Binder side chains at the surface of bacteriophage lambda head decoration protein D

The target is head decoration protein D of bacteriophage lambda: MAVTTTLSNHYKYMLLTNAIDMDNDLFKVILMVDTFVFDPDSHATLADVTASQLATGNGYTQNTATLTKTAPVIEDDAQDLATIAWDDVQWTATGGIIGPFKSAIIYDDTTVDKTVFGHIDLGAPIQVADGNIVILRGLSLEI

The starting design is a 65-residue minibinder: DEVVEEEVREEYYVDDDGRERLSGYVRIRRDKNGNEIEETREYFAISPDGARIRVVLILRFKLPQ

Here is the predicted structure of the unmutated complex.
Amino acid sequence: MAVTTTLSNHYKYMLLTNAIDMDNDLFKVILMVDTFVFDPDSHATLADVTASQLATGNGYTQNTATLTKTAPVIEDDAQDLATIAWDDVQWTATGGIIGPFKSAIIYDDTTVDKTVFGHIDLGAPIQVADGNIVILRGLSLEI
Amino acid sequence: DEVVEEEVREEYYVDDDGRERLSGYVRIRRDKNGNEIEETREYFAISPDGARIRVVLILRFKLPQ
């Protein structure tokens, strides 16, 4: 099972036009149903993907998982990169199954259009039964 | 608190070129009687163009006896 990630083209555009403040904007993460297929060209905003978001229930609530920075943004001159990192995000199944979901979307909740930042393909459909946990650990962007 | 033993296994996937790549780990935790009580699966993200978004997927299962 392989986890893979993709940036949206709209995010790249918004970054280059100084329309996103990666340091101060509020980002959220959502889970996508197993039939959702991400398209970096057309899935530009929350509105573009929301119909395929996993429904609220059993320990998952739509549009509520906020990314909190673990530390200030790092300039790493030794590795020739900069890093922003966020605290772990988790969902605990209660009262039923969370899923099936196959991917997650990160979006910018501060921009007017709720810009989709990126897509995390989880590699397989996931169902998390009552009492079990899914965690996204060590979420970060390096550029 | 009742965990006394942990077994760790590596997991691999085959990429588009047919190469075997490490994708994560499966950890099995056991009680003093050898019963499996928890399974944790960890998968780290792979990016074809480098590690732009980094993440580890963790699935934690409580196993019935």
């Amino acid at each position: 099972m392989a986890v893979t990630t993709t940036l949206s083209n709209h995010y790249k555009y918004m970054l280059l036009t100084n329309a996103i403040d990666m340091d101060n904007d509020l980002f959220k993460v959502i889970l996508m149903v197993d039939t959702f297929v991400f398209d970096p060209d057309s899935h530009a905003t929350l509105a573009d993907v929301t119909a395929s978001q996993l429904a609220t229930g059993n320990g998952y609530t739509q549009n509520t998982a906020t990314l909190t920075k673990t530390a200030p943004v790092i300039e790493d001159d030794a590795q020739d990169l900069a890093t922003i990192a966020w605290d772990d995000v988790q969902w605990t199944a209660t009262g039923g199954i969370i899923g099936p979901f196959k991917s997650a979307i990160i979006y910018d909740d501060t921009t007017v259009d709720k810009t989709v930042f990126g897509h995390i393909d989880l590699g397989a459909p996931i169902q998390v039964a009552d009492g079990n946990i899914v965690i996204l650990r060590g979420l970060s962007l390096e550029i | 608190d009742e965990v006394v033993e942990e077994e760790v296994r590596e997991e691999y996937y085959v990429d588009d070129d047919g190469r075997e790549r490490l994708s994560g780990y499966v950890r099995i935790r056991r009680d003093k009687n050898g019963n499996e009580i928890e399974e944790t699966r960890e998968y780290f993200a792979i990016s074809p163009d480098g590690a732009r978004i980094r993440v580890v997927l963790i699935l934690r299962f409580k196993l019935p006896q």

The binder lays its fourth strand, Arg52 to Phe61, along the target stretch from Asn132 to Glu142, pairing backbone to backbone. Binder Ile53, Val55, Leu57 and Leu59 face a largely hydrophobic surface, while binder Tyr13, Ser23, Tyr43, Ala45 and Ile46 meet the start of the target chain. Nothing here has been made or assayed, so all structures and binding effects are predictions. Every swap is in the binder, and each mutant is built on and compared with the running best.

The first mutant, Ile53→Leu, ranks higher. Both side chains touch target Thr5, Leu7 and Phe117, and the backbone hydrogen bond to Thr5 stays. Nearby, binder Ile46 gives up target Ala2 and gains a backbone bond with Thr5, and binder Ile46 and Pro48 both reach target Thr4. Leucine branches farther from the backbone than isoleucine, which may let this region settle more comfortably. Leu53 is carried forward.

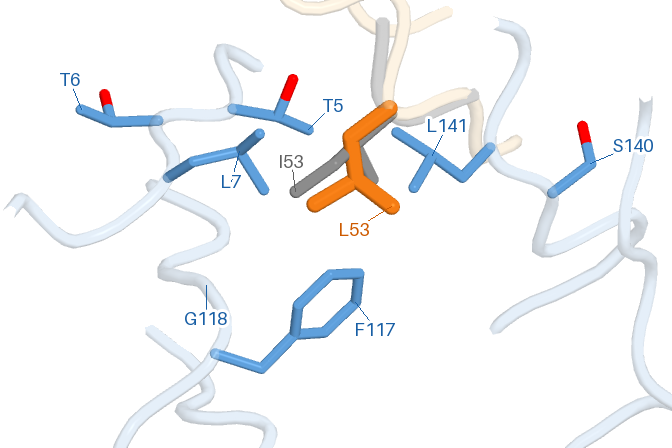
Ile53→Leu near target Thr5, Leu7 and Phe117, with the old side chain gray, the new one orange and target residues blue. Dashes in these pictures mark polar contacts in a single prediction; the discussion ignores those that don't recur across predictions.

With Leu53→Val, computed binding goes down. The calculation cannot place this mutant reliably, so no new contacts can be read. Valine is shorter and branches close to the backbone, and it probably fills the space by target Leu7 and Phe117 less well. Leu53 stays.

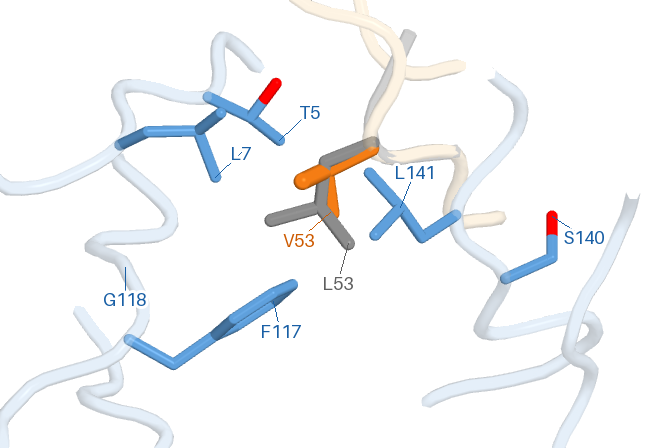
Leu53→Val beside target Thr5, Leu7 and Phe117.

Asp31→Asn together with Tyr43→Asn is favored by the calculation. Position 31 has no lasting contact in either form. Tyr43 lay against target Met1, whereas the smaller, polar Asn43 touches target Val3 and hydrogen-bonds to its backbone. Binder Glu11 now bonds to the backbone of target Met1 and Ala2, while binder Tyr13, Ala45 and Ile46 lose contacts in that area. The rearrangement may explain the gain, though neither swap is tested alone. Both are kept.

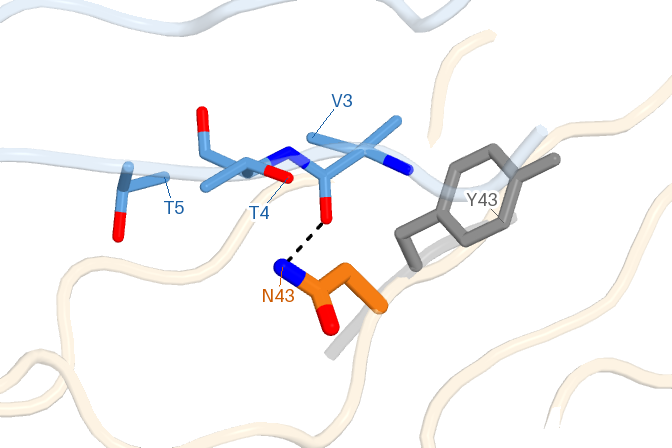
Tyr43→Asn near target Val3, Thr4 and Thr5, with the old binder laid onto the new pose.

The mutant with Tyr13→Glu and Arg52→Phe ranks higher. Position 13 has no steady hold on the target before or after. Phe52 keeps the backbone pairing with target Glu142 but gives up arginine's salt bridge to it, and binder Arg54 loses its own bridge there too. In exchange, Arg54 bonds to the backbone of target Gly138, binder Val55 reaches target Val3, and binder Asn43 moves its hydrogen bond to target Thr5. Those salt bridges seem dispensable, perhaps because water competes for exposed charges. The pair joins the running best and shares the credit.

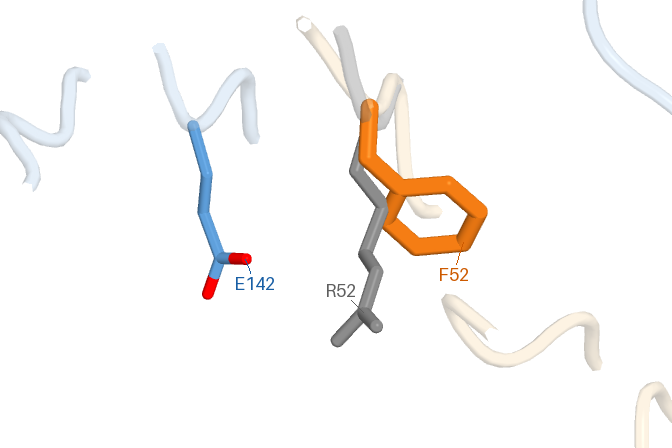
Arg52→Phe next to target Glu142.

Computed binding falls with Tyr25→Met and Asn43→Ile. Tyr25 only grazed target Ala2, and methionine makes no stable contact. Ile43 leans on target Leu122, leaving Val3 and losing the bond to Thr5, which its side chain cannot make. Binder Arg41 also loses its bonds to the backbone of target Leu122 and Ala124. New contacts from binder Glu13 and Ala45 apparently do not compensate, and both swaps are dropped.

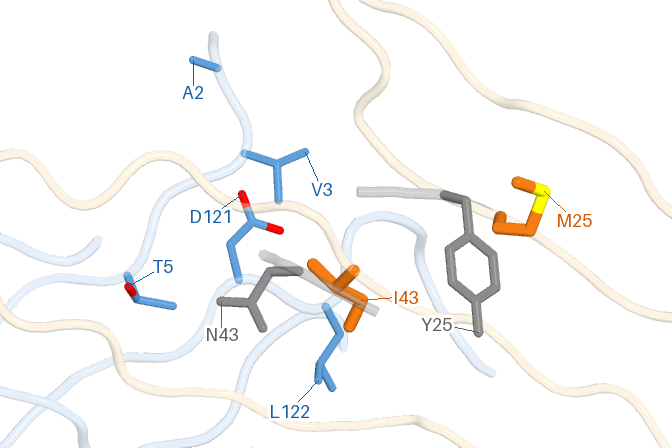
Asn43→Ile and Tyr25→Met near target Ala2, Val3, Thr5 and Leu122.

Tyr25→Leu with Val55→Gln is strongly disfavored by the calculation. Leu25 stays clear of the target. Val55 sat among target Val3, Ile120, Leu136 and Leu139, and glutamine retains only Ile120 and Leu139. Binder Arg41 again lets go of the target backbone. A polar amide is likely costly in such a greasy site, although the loss of Tyr25 may contribute. Neither swap is kept.

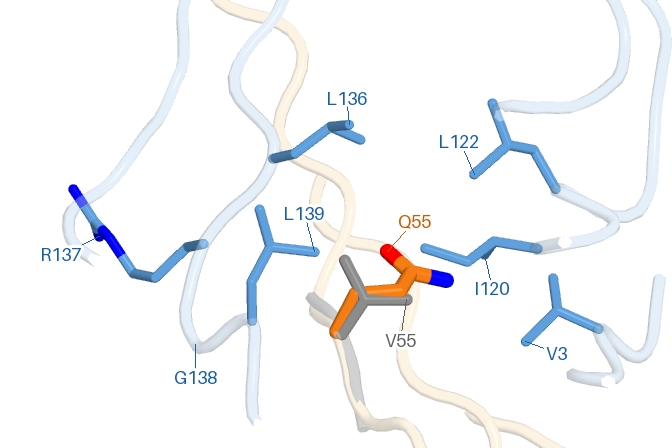
Val55→Gln among target Val3, Ile120, Leu136 and Leu139.

The mutant carrying Leu53→Glu and Val56→Gln ranks far lower. Gln56 preserves valine's backbone pairing and contact with target Arg137. Glu53, however, abandons target Thr5, Leu7, Ile106 and Phe117, all touched by leucine in the running best, and ends up near the like charge of target Glu142. The whole pose shifts. A carboxylate at a hydrophobic site is the likelier cause, and the pair is discarded.

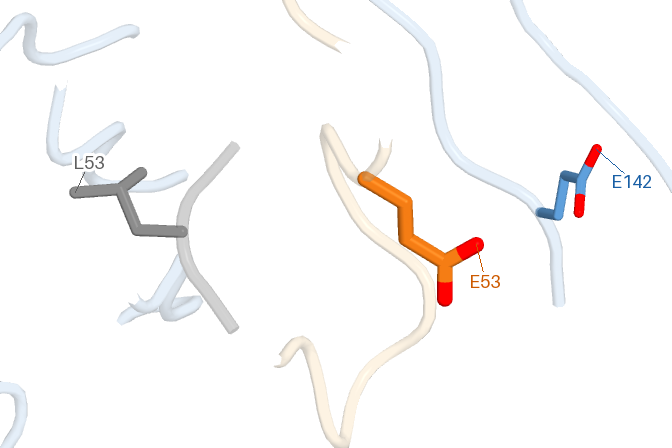
Leu53→Glu near target Glu142, with the old binder laid onto the new pose.

On its own, Leu63→Lys sends computed binding sharply down. Neither residue holds a contact with the target. Farther off, binder Asn43 loses its bond to target Thr5 and binder Val55 loses target Val3, but the contacts do not explain how this loop swap costs so much. The running best is unchanged.

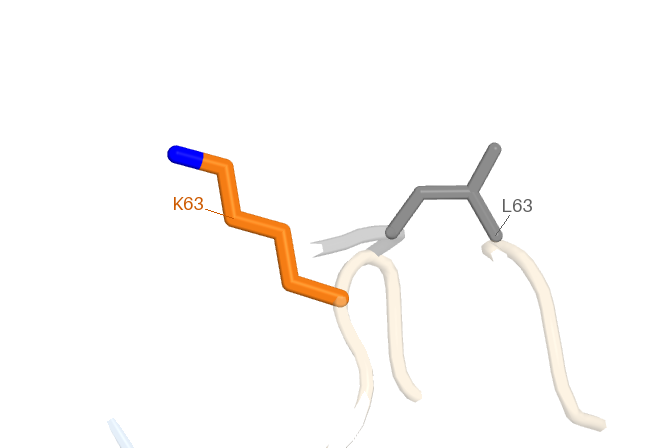
Leu63→Lys, with no target residue close enough to be drawn.

The calculation disfavors Leu53→Ile combined with Phe61→Tyr. Tyr61 rests against target Asn132 as phenylalanine did. Ile53 keeps target Thr5, Leu7 and Phe117 but trades Ile106 for Ile120, and the bonds from binder Asn43 to target Thr5 and binder Arg54 to target Gly138 disappear. This agrees with the earlier preference for leucine, though the tyrosine may play a part. Both swaps are set aside.

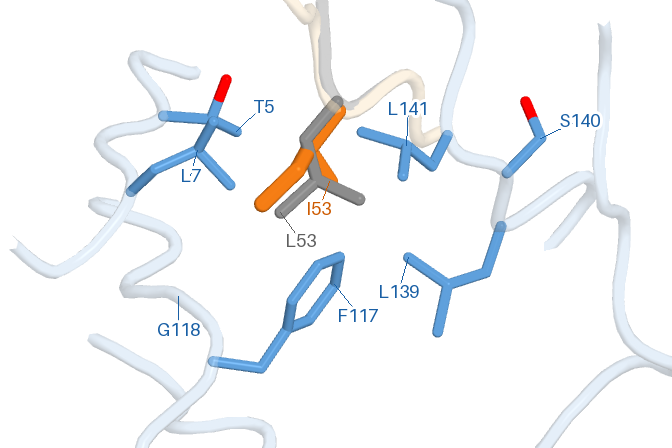
Leu53→Ile beside target Thr5, Leu7 and Phe117.

Arg9→Ile with Arg54→Ser ranks much lower. Position 9 is out of steady contact either way. Ser54 keeps the backbone pairing with target Ser140 and adds a hydrogen bond to it, but loses the long arginine's bond to target Gly138. Binder Leu53 also slips off target Ile106. Arginine's reach may matter here, or position 9 may act through the binder's own fold. Both arginines stay.

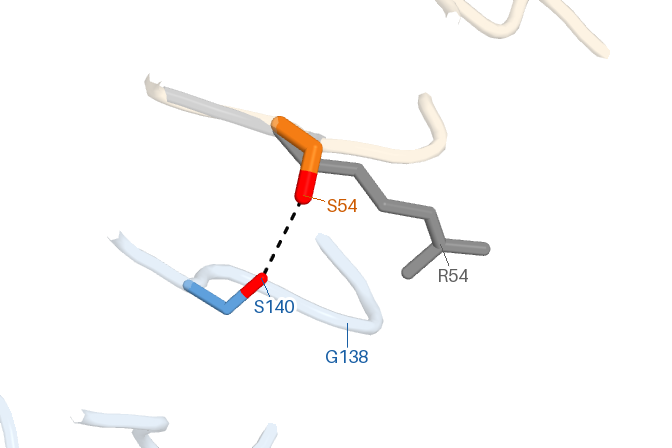
Arg54→Ser near target Gly138 and Ser140.

For Leu53→Arg plus Arg54→Ile, computed binding drops steeply. No dependable pose emerges, so any explanation rests on the old contacts. The swaps put a charge where leucine met a hydrophobic patch and remove the side chain that bonded to target Gly138. Either could be damaging, and neither is kept.

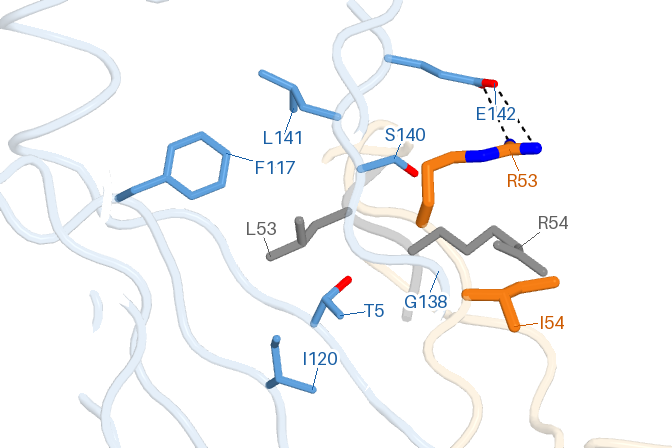
Leu53→Arg and Arg54→Ile near target Thr5, Phe117, Gly138 and Ser140.

Val56→Ser with Leu57→Met leaves the ranking about level. Ser56 still pairs with and touches target Arg137, suggesting that the backbone does much of the work there. The flexible, hydrophobic Met57 keeps target Leu122 and exchanges Ile126 for Val134 and Leu136. Binder Leu59 gains target Val128, while binder Arg41 and Arg54 lose some of their hold. Gains and losses appear to cancel, so the running best stands.

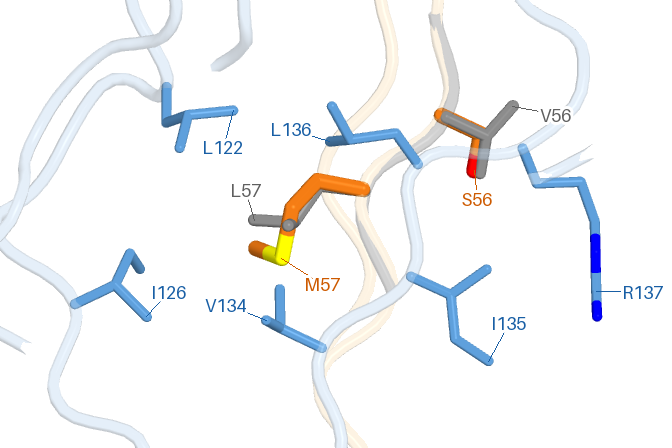
Leu57→Met and Val56→Ser near target Leu122, Ile126, Val134, Leu136 and Arg137.

Gly50→Gln is heavily disfavored. The glycine only brushed target Glu142, and the mutant cannot be placed with confidence. Glycine allows backbone angles that strain other residues, so it may be needed to shape the loop leading into the pairing strand. Gly50 stays.

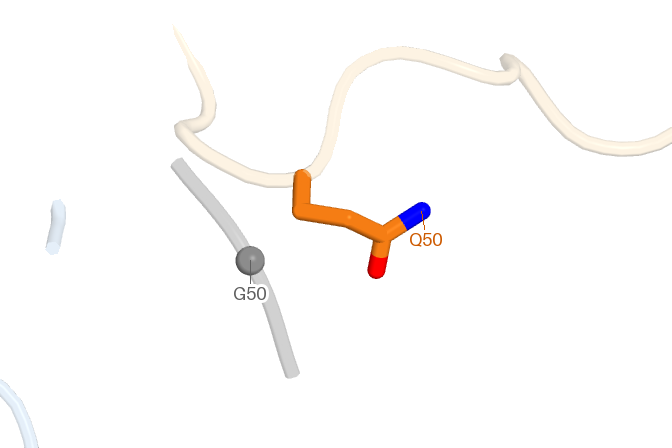
Gly50→Gln, with no target residue near enough to show.

With Ala45→Arg and Leu63→Lys together, computed binding goes up. Neither old residue had a steady contact in the running best. Arg45 now forms a salt bridge with target Glu142, while Lys63 forms one with target Asp130 and makes a backbone bond to Asn132. Binder Gln65 also settles along target Gln127 to Ala129. Opposite charges at both ends of the paired strand plausibly steady it. Lys63 alone fared far worse on the same background, so its value depends on Arg45, which is never tested alone. Both are carried forward.

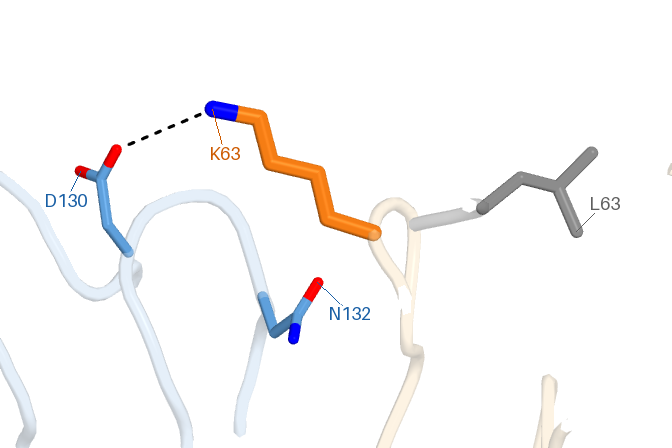
Leu63→Lys beside target Asp130 and Asn132.

The mutant with Arg41→Trp and Leu57→Tyr ranks far lower. Arg41 bonded to the backbone of target Leu122 and Ala124 and touched Ile126, whereas tryptophan meets only target Val3. Tyr57 keeps target Leu122 and Ile126 and also reaches Val3, which binder Val55 loses. The large rings may crowd this area while sacrificing arginine's hydrogen bonds. The pair is dropped.

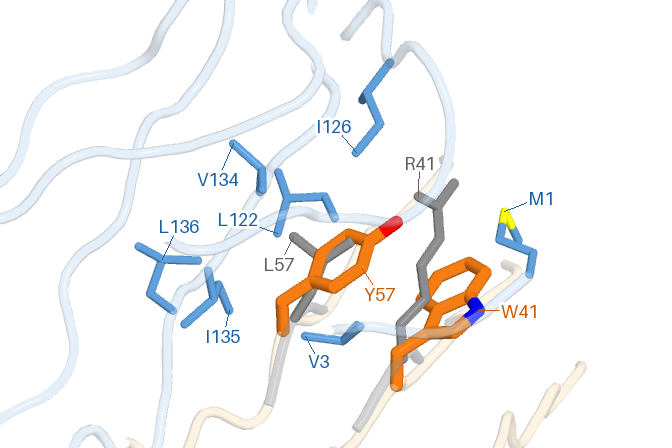
Leu57→Tyr and Arg41→Trp near target Val3, Leu122 and Ile126.

Phe52→Leu lowers computed binding by a wide margin. The backbone pairing with target Glu142 survives, but binder Arg45 loses its salt bridge, binder Arg54 its bond to target Gly138, and binder Val55 its contact with target Val3. The ring has no steady target contact of its own, so it may help by positioning its neighbors. Phe52 stays.

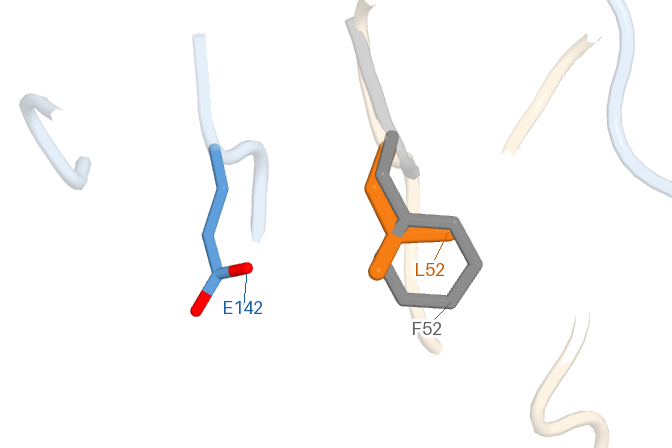
Phe52→Leu next to target Glu142.

The best design overall carries Tyr13→Glu, Asp31→Asn, Tyr43→Asn, Ala45→Arg, Arg52→Phe, Ile53→Leu and Leu63→Lys. It ranks far above the start, and its interface is predicted with confidence.

Its sequence is: DEVVEEEVREEYEVDDDGRERLSGYVRIRRNKNGNEIEETRENFRISPDGAFLRVVLILRFKKPQ

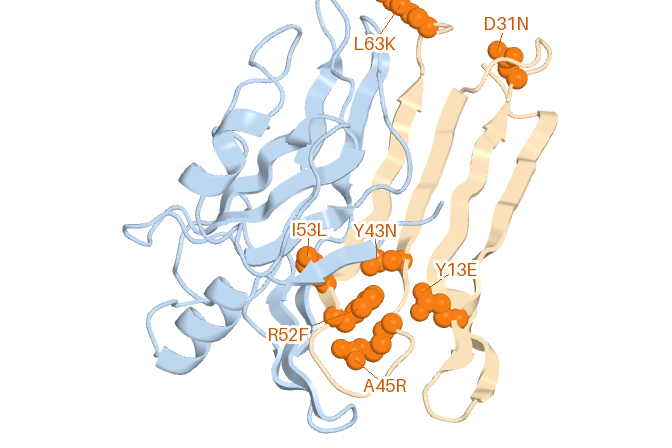
The whole final complex, with the target pale blue, the binder pale orange and side chains that differ from the start as orange spheres.

On this target, the predictions favor a binder strand that pairs with target Ile133 to Glu142 and turns hydrophobic side chains toward the surface beside it. Binder position 53 prefers leucine, against target Thr5, Leu7, Ile106 and Phe117. Valine suits position 55, among target Val3, Ile120, Leu136 and Leu139, and leucines at 57 and 59 cover target Leu122, Ile126 and Val134. Serine at 56 and methionine at 57 are tolerated together.

Around that core, the favored binder has arginines at 41 and 54 bonding to the target backbone, a small polar Asn43 by target Val3, and Arg45 and Lys63 as a pair facing target Glu142 and Asp130. Gly50 and Phe52 are worth preserving, probably for the shape they give the binder. The predictions argue against shorter or charged residues at 53, glutamine at 55, bulky rings at 41 and 57 together, and Lys63 without Arg45, with the caution that several of these were seen only alongside another swap.